A surface made of loops poses a mixed chemical problem: a binder must cover exposed hydrophobic side chains while accommodating the acidic groups and backbone polar atoms between them. The target here, peptide methionine sulfoxide reductase B9, presents such a site. All structures and binding effects described below are predicted by computation, and none has been measured.

Target sequence: MPTSATAVAPSTGSVQKKDQDWRAILSPEQFRVLREKGTENRGKGEYTKLFDDGIYSCAGCATPLYKSTTKFDSGCGWPSFFDAIPGAIKQTPEAGGRRMEITCAACDGHLGHVVKGEGFPTATDERHCVNSVSLKFSEISSQ

Starting binder, a 78-residue minibinder: QPAFHITDEERRRLPRWLRRMPAAEIDRLFDRLARRRHPGASPEERAALARRYMAKLMRYFPARNMRAFFRQLREALA

The predicted pose of the binder on its target:
């Protein structure tokens, strides 16, 4: 059984906390987005225009979610990724739509949404639009 | 409509290390992607799709990420 969270995502639901415990470690805005499914304002997020080399992890549970190498500038006003670290996220259909909610697989923290079928030249043809406040970026030094 | 072919101008805009990739390989990857997504498409439709793929790549993807893009695409289409 793997014990590392870096290359292999943890099992779905492996991080469980009561709302009181989440409030003790999350800022009010992080809680609103990760636990209450809020959305940060368009264009305002810390990582919208960040393209440095590194890893984006869940701000709640630290699970690695996205590599910088899959980030692109979709013009949507939020950080956009064309692929997630395998097993790191869970996709859940939204009523009536081509849009899927994406959550951290480990803690169910709300990340944002994925849109499919827009004609991107990637294997998935997916645009994962993720709230910056749901993420913590860790820079990989170029050495 | 002619088959898709990456132009010399498009190749010059790619990162230097990626320019070593044969033009024919880029053409082949986009044709294969078009076939996988649209198996009933005519050759003319596949060429049009491939041109749109190149346009989106150049518009939306930072040059620093194109190596990861082609690696992922090559693996997915292998």

In the starting model, the binder's third and fourth helices meet the target loop around Phe120, Pro121 and Thr122. A connecting loop and the fifth helix cover target Phe51, Phe72, Phe82 and their polar neighbours. Every swap is made in the binder, and each variant is compared with its parent, the best design up to that point.

## Variant 1: R64K and F69V

With R64K and F69V, both in helix 5, the modelled interaction gets much stronger. Lys64 keeps the arginine's packing and backbone hydrogen bond with target Phe51 and adds a salt bridge to Asp53. Val69 stays against target Thr122 but exchanges Pro121 for Phe82, while binder Leu57, Phe61 and Leu73 now reach Pro121. The smaller side chain may let its neighbours close around the proline, although the swaps are not tested separately. Both are carried forward.

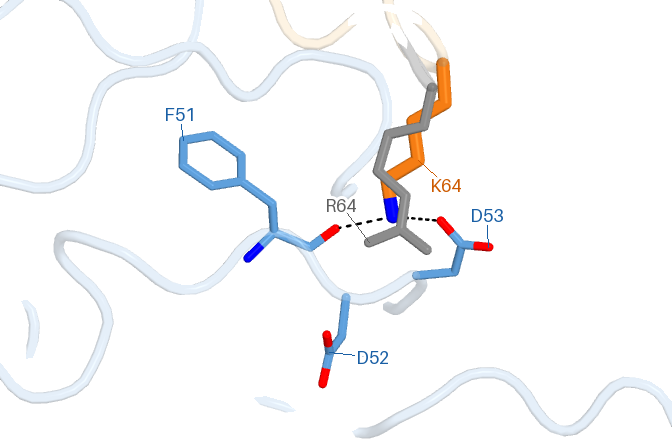
R64K near target Phe51, Asp52 and Asp53, with the old side chain gray, the new one orange and target residues blue. Each close-up shows one of several predicted models, with close polar atoms joined by dashes; the text follows the consensus of the predictions, so the two can differ.

## Variant 2: Y60L and Q72N

Y60L in helix 4 and Q72N in helix 5 are together predicted to be harmless, though no improvement. Leu60 loses target Ser74 but retains Phe120 and the backbone-to-backbone hydrogen bond with Asp73, so an aromatic ring seems unnecessary here. Asn72 gives up the glutamine's hydrogen bond to target Asp83 and forms one with the Ala123 backbone. The parent is retained.

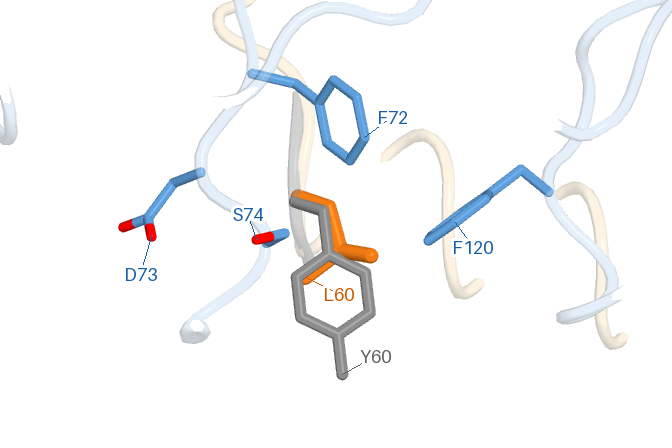
Y60L beside target Phe72, Asp73, Ser74 and Phe120.

## Variant 3: K56G and F61Y

Combining K56G in helix 4 with F61Y in the following loop is predicted to be very harmful, and the binder can no longer be placed reliably. In the parent, Lys56 lies against target Gly119 and Phe120, and Phe61 nestles among Phe72, Phe82, Phe120, Pro121 and Thr122. Glycine could destabilize the helix, or the tyrosine hydroxyl could be buried without a partner.

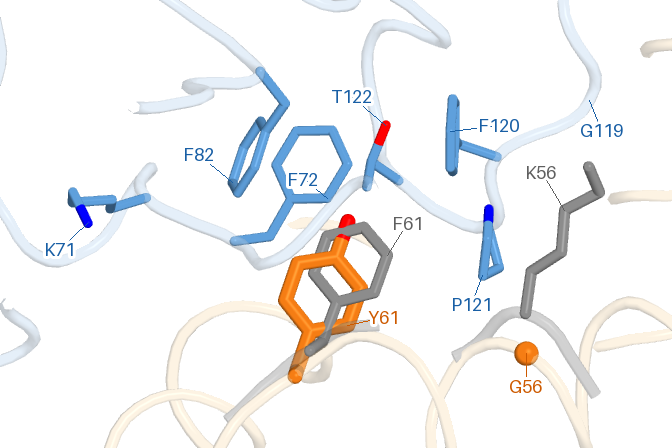
F61Y and K56G with target Phe72, Phe82 and the Gly119 to Thr122 loop.

## Variant 4: K64W and V69Y

The helix 5 pair K64W and V69Y underperforms badly in silico. Trp64 still touches target Phe51 but loses the lysine's hydrogen bond and salt bridge. Tyr69 leaves target Phe82 for Pro121, hydrogen bonding to its backbone, and binder Leu57 loses hold of that proline. This resembles the starting arrangement with Phe69, suggesting that a ring here crowds the neighbouring residues.

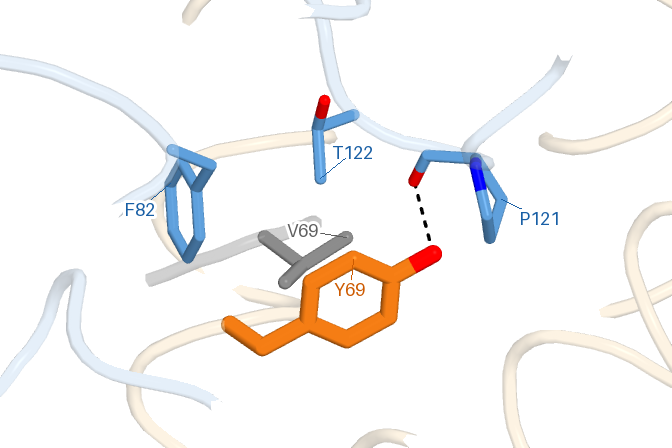
V69Y near target Phe82, Pro121 and Thr122.

## Variant 5: K56Y and L57E

When helix 4 carries K56Y and L57E, the modelled interaction gets far weaker, and no dependable binding arrangement emerges. Leu57 ordinarily covers target Pro121, where a carboxylate would probably lose water without finding a countercharge. The rigid tyrosine may also fit poorly where Lys56 runs along target Gly119 and Phe120.

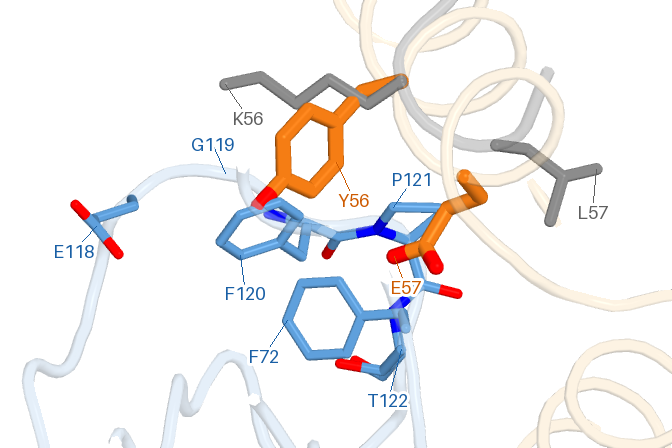
K56Y and L57E laid onto the parent's pose, near target Phe72 and the Glu118 to Thr122 loop.

## Variant 6: K64R and V69A

K64R with V69A, again in helix 5, is predicted to be harmful. Arg64 does not settle against the target, giving up the lysine's links to Phe51 and Asp53. Ala69 keeps target Phe82 but no longer reaches Thr122, and binder Pro62 loses target Phe72. Alanine may be too small to fill the space, though either swap could contribute.

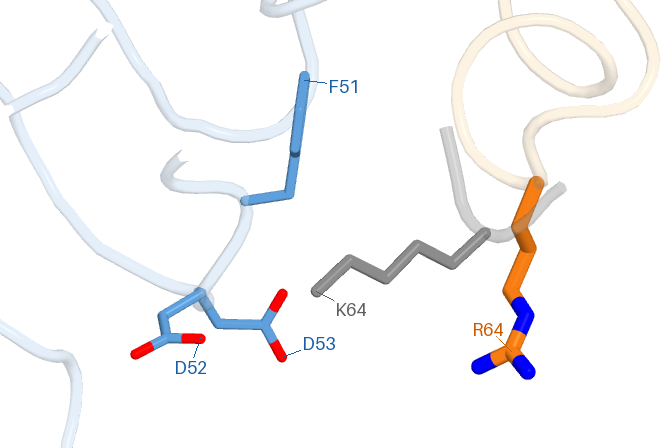
K64R beside target Phe51, Asp52 and Asp53.

## Variant 7: K64P

K64P alone leaves the modelled interaction essentially unchanged, and the parent stands. Proline makes none of the lysine's contacts with target Phe51 and Asp53, so these appear dispensable, while the start of a helix generally accommodates its ring well. By inference, position 69 is the likelier source of the changes in variants 1, 4 and 6.

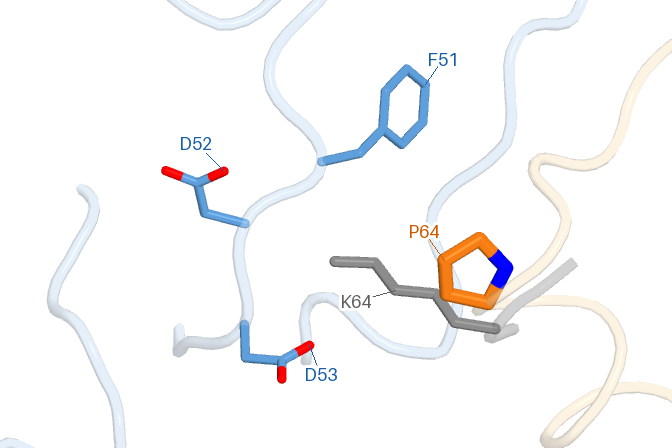
K64P beside target Phe51, Asp52 and Asp53.

## Variant 8: L18A

L18A, in helix 2, outperforms the parent in silico. Neither leucine nor alanine makes lasting contact with the target, so the interface offers no explanation; an effect on the binder's own fold is possible. The swap joins R64K and F69V in the new parent.

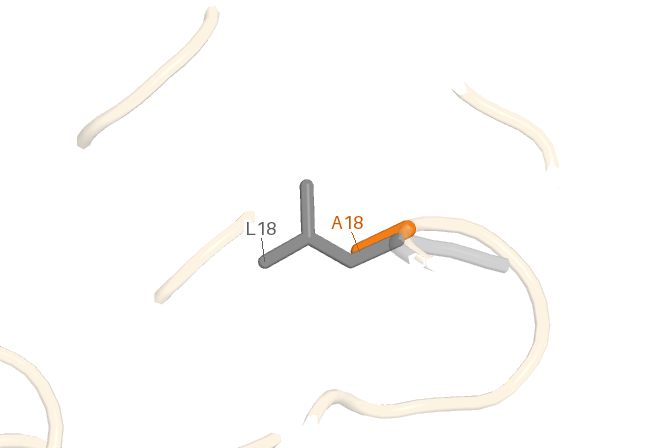
L18A, with no target residue close enough to be drawn.

## Variant 9: P62E and L73V

P62E in the connecting loop and L73V in helix 5 make the modelled interaction much weaker. Pro62 rests on the rings of target Phe51 and Phe72, whereas glutamate engages neither and may loosen the loop. Leu73 spans target Pro121 to Ala123, but the shorter valine reaches only Thr122. Both swaps remove hydrophobic cover, and their shares cannot be separated.

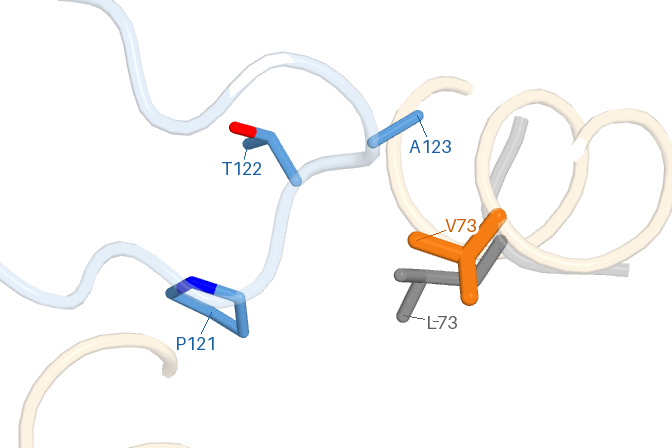
L73V against target Pro121, Thr122 and Ala123.

## Variant 10: R37L and F61V

Pairing R37L in helix 3 with F61V in the loop is predicted to be severely harmful. Arg37 hydrogen bonds to the backbone of target Phe120 and Thr122 and forms a salt bridge with Asp125; leucine merely touches the aspartate. Val61 only grazes target Phe72, vacating the hydrophobic cluster that phenylalanine fills. Either loss could account for the result.

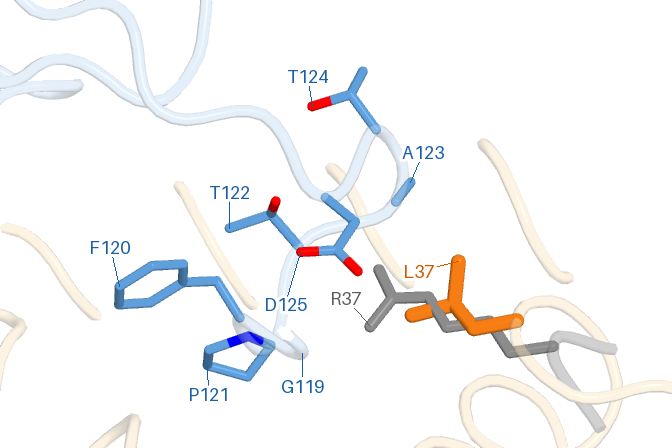
R37L alongside the target loop from Gly119 to Asp125.

## Variant 11: Y53W and Y60D

A binder with Y53W and Y60D in helix 4 underperforms in silico. Trp53 stays on target Pro121 and hydrogen bonds to the Gly119 backbone in place of packing there. Asp60 preserves the backbone bond to target Asp73 but loses the tyrosine's packing on Asp73, Ser74 and Phe120. Since leucine is tolerated here, lost hydrophobic cover or repulsion from Asp73 is plausible, although the tryptophan may contribute.

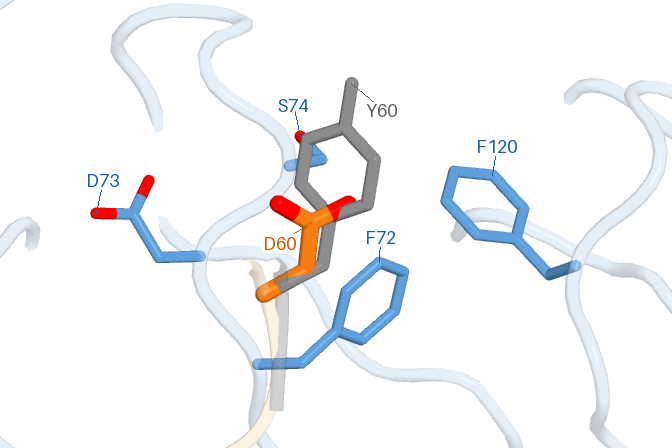
Y60D beside target Phe72, Asp73, Ser74 and Phe120.

## Variant 12: A76W

A76W, near the end of helix 5, is predicted to be neutral and is not carried forward. Alanine only brushes target Ala123, while tryptophan lies against it. Elsewhere, binder Lys56 gains a hydrogen bond to the target Gly119 backbone and binder Phe30 loses Pro121. Extra bulk at this edge apparently brings no net benefit.

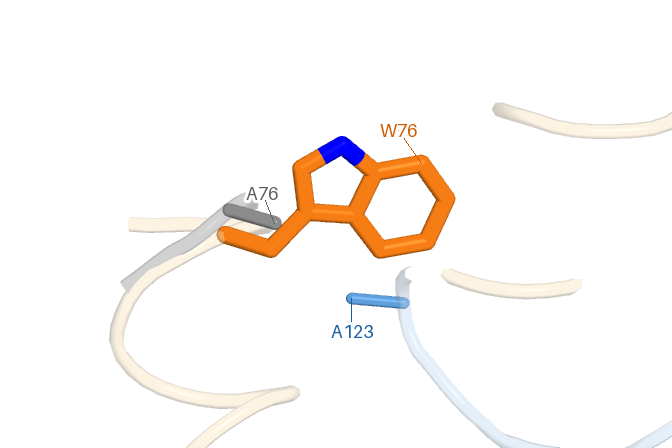
A76W next to target Ala123.

## Variant 13: R37K and L73P

Under R37K in helix 3 and L73P in helix 5, the modelled interaction weakens sharply. Lys37 hydrogen bonds to the backbone of target Thr122 and Ala123 but loses Phe120 and the Asp125 salt bridge, so retaining the charge does not reproduce arginine's contacts. Pro73 abandons the leucine's contacts with target Pro121 to Ala123 and, unlike Pro64, sits well inside the helix, which it probably distorts.

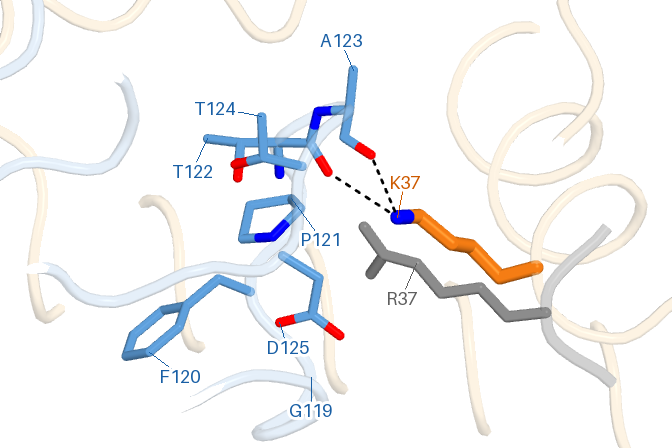
R37K alongside the target loop from Gly119 to Asp125.

## Variant 14: Y53V

The single swap Y53V in helix 4 is predicted to be harmful. Valine still meets target Pro121 but falls short of Gly119, and binder Lys56 loses its hydrogen bond to the Glu118 backbone. The flat tyrosine ring probably covers this turn better than a short, branched side chain, which is also less suited to a helix.

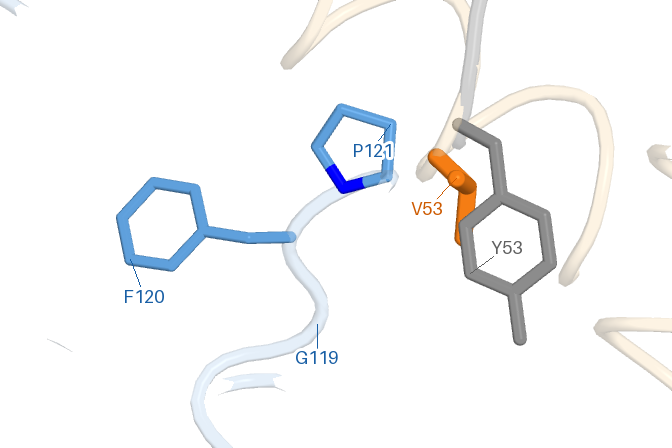
Y53V near target Gly119, Phe120 and Pro121.

## Variant 15: L73Y

With L73Y in helix 5, the modelled interaction gets weaker. Tyrosine keeps target Pro121 and Thr122 and adds a hydrogen bond to the Pro121 backbone, but loses Ala123. Meanwhile, binder Lys56 and Phe61 lose target Phe120, and binder Phe30 loses Pro121. The larger side chain seems to disturb more packing than its new bond repays.

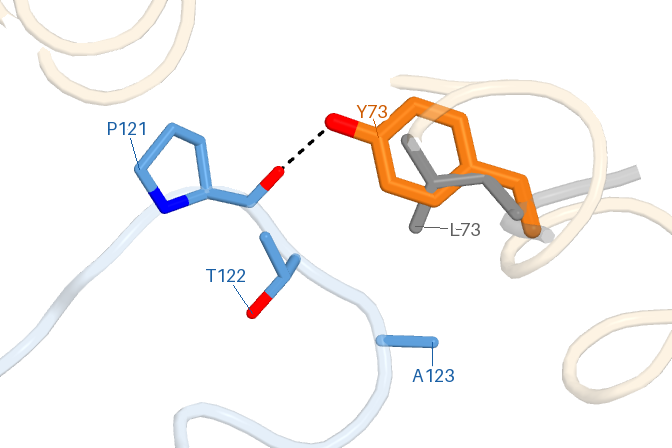
L73Y against target Pro121, Thr122 and Ala123.

## Variant 16: L57D and F61E

L57D in helix 4 and F61E in the loop underperform by a wide margin in silico, leaving the binder's position uncertain. The swaps put carboxylates where leucine covers target Pro121 and phenylalanine sits among Phe72, Phe82 and Phe120. Burying these charges on an already acidic site is probably costly.

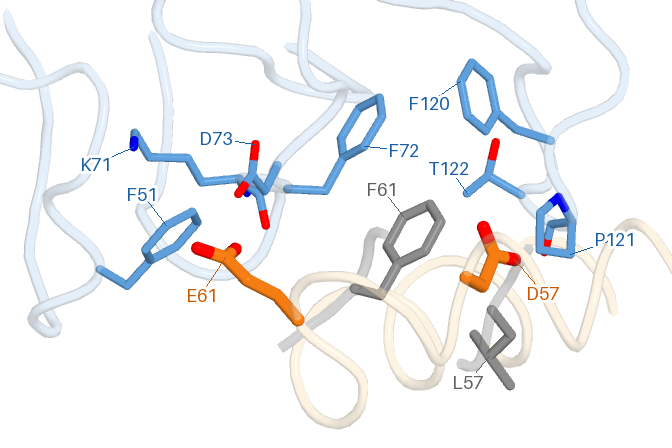
F61E and L57D laid onto the parent's pose, near target Phe51, Phe72, Asp73 and Phe120 to Thr122.

## The design and its target

The best design is variant 8, which carries L18A, R64K and F69V. It far outperforms the starting binder in silico, and its interface is predicted with confidence.

Final sequence: QPAFHITDEERRRLPRWARRMPAAEIDRLFDRLARRRHPGASPEERAALARRYMAKLMRYFPAKNMRAVFRQLREALA

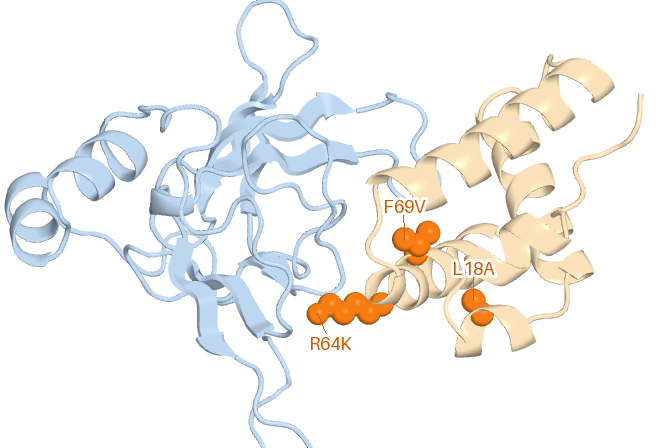
The final complex, with the target pale blue, the binder pale orange and side chains that differ from the start as orange spheres.

The predictions favor close hydrophobic packing around target Pro121, supplied by binder Phe30, Leu33, Tyr53, Leu57, Phe61 and Leu73. Single swaps support tyrosine over valine at position 53 and leucine over tyrosine at 73. Paired swaps suggest keeping Phe61 and Pro62 against the target's phenylalanines, Leu57 on the proline, Lys56 along Phe120, and a compact valine at 69 in preference to alanine or an aromatic ring.

Among polar contacts, the models appear to favor Arg37, which joins the target backbone to Asp125, though it is never changed alone. Binder Asn65 also bonds to the backbone, at Ser68 and Lys71, but remains untested. Position 60 accepts tyrosine or leucine, positions 64, 72 and 76 allow some latitude, and alanine is preferred to leucine at 18, away from the interface.

The changes to avoid, on these predictions, are acidic residues at 57 and 60 to 62, proline within helix 5, and side chains too short or too bulky for the space around target Pro121. An added hydrogen bond is not expected to make up for disturbed packing there.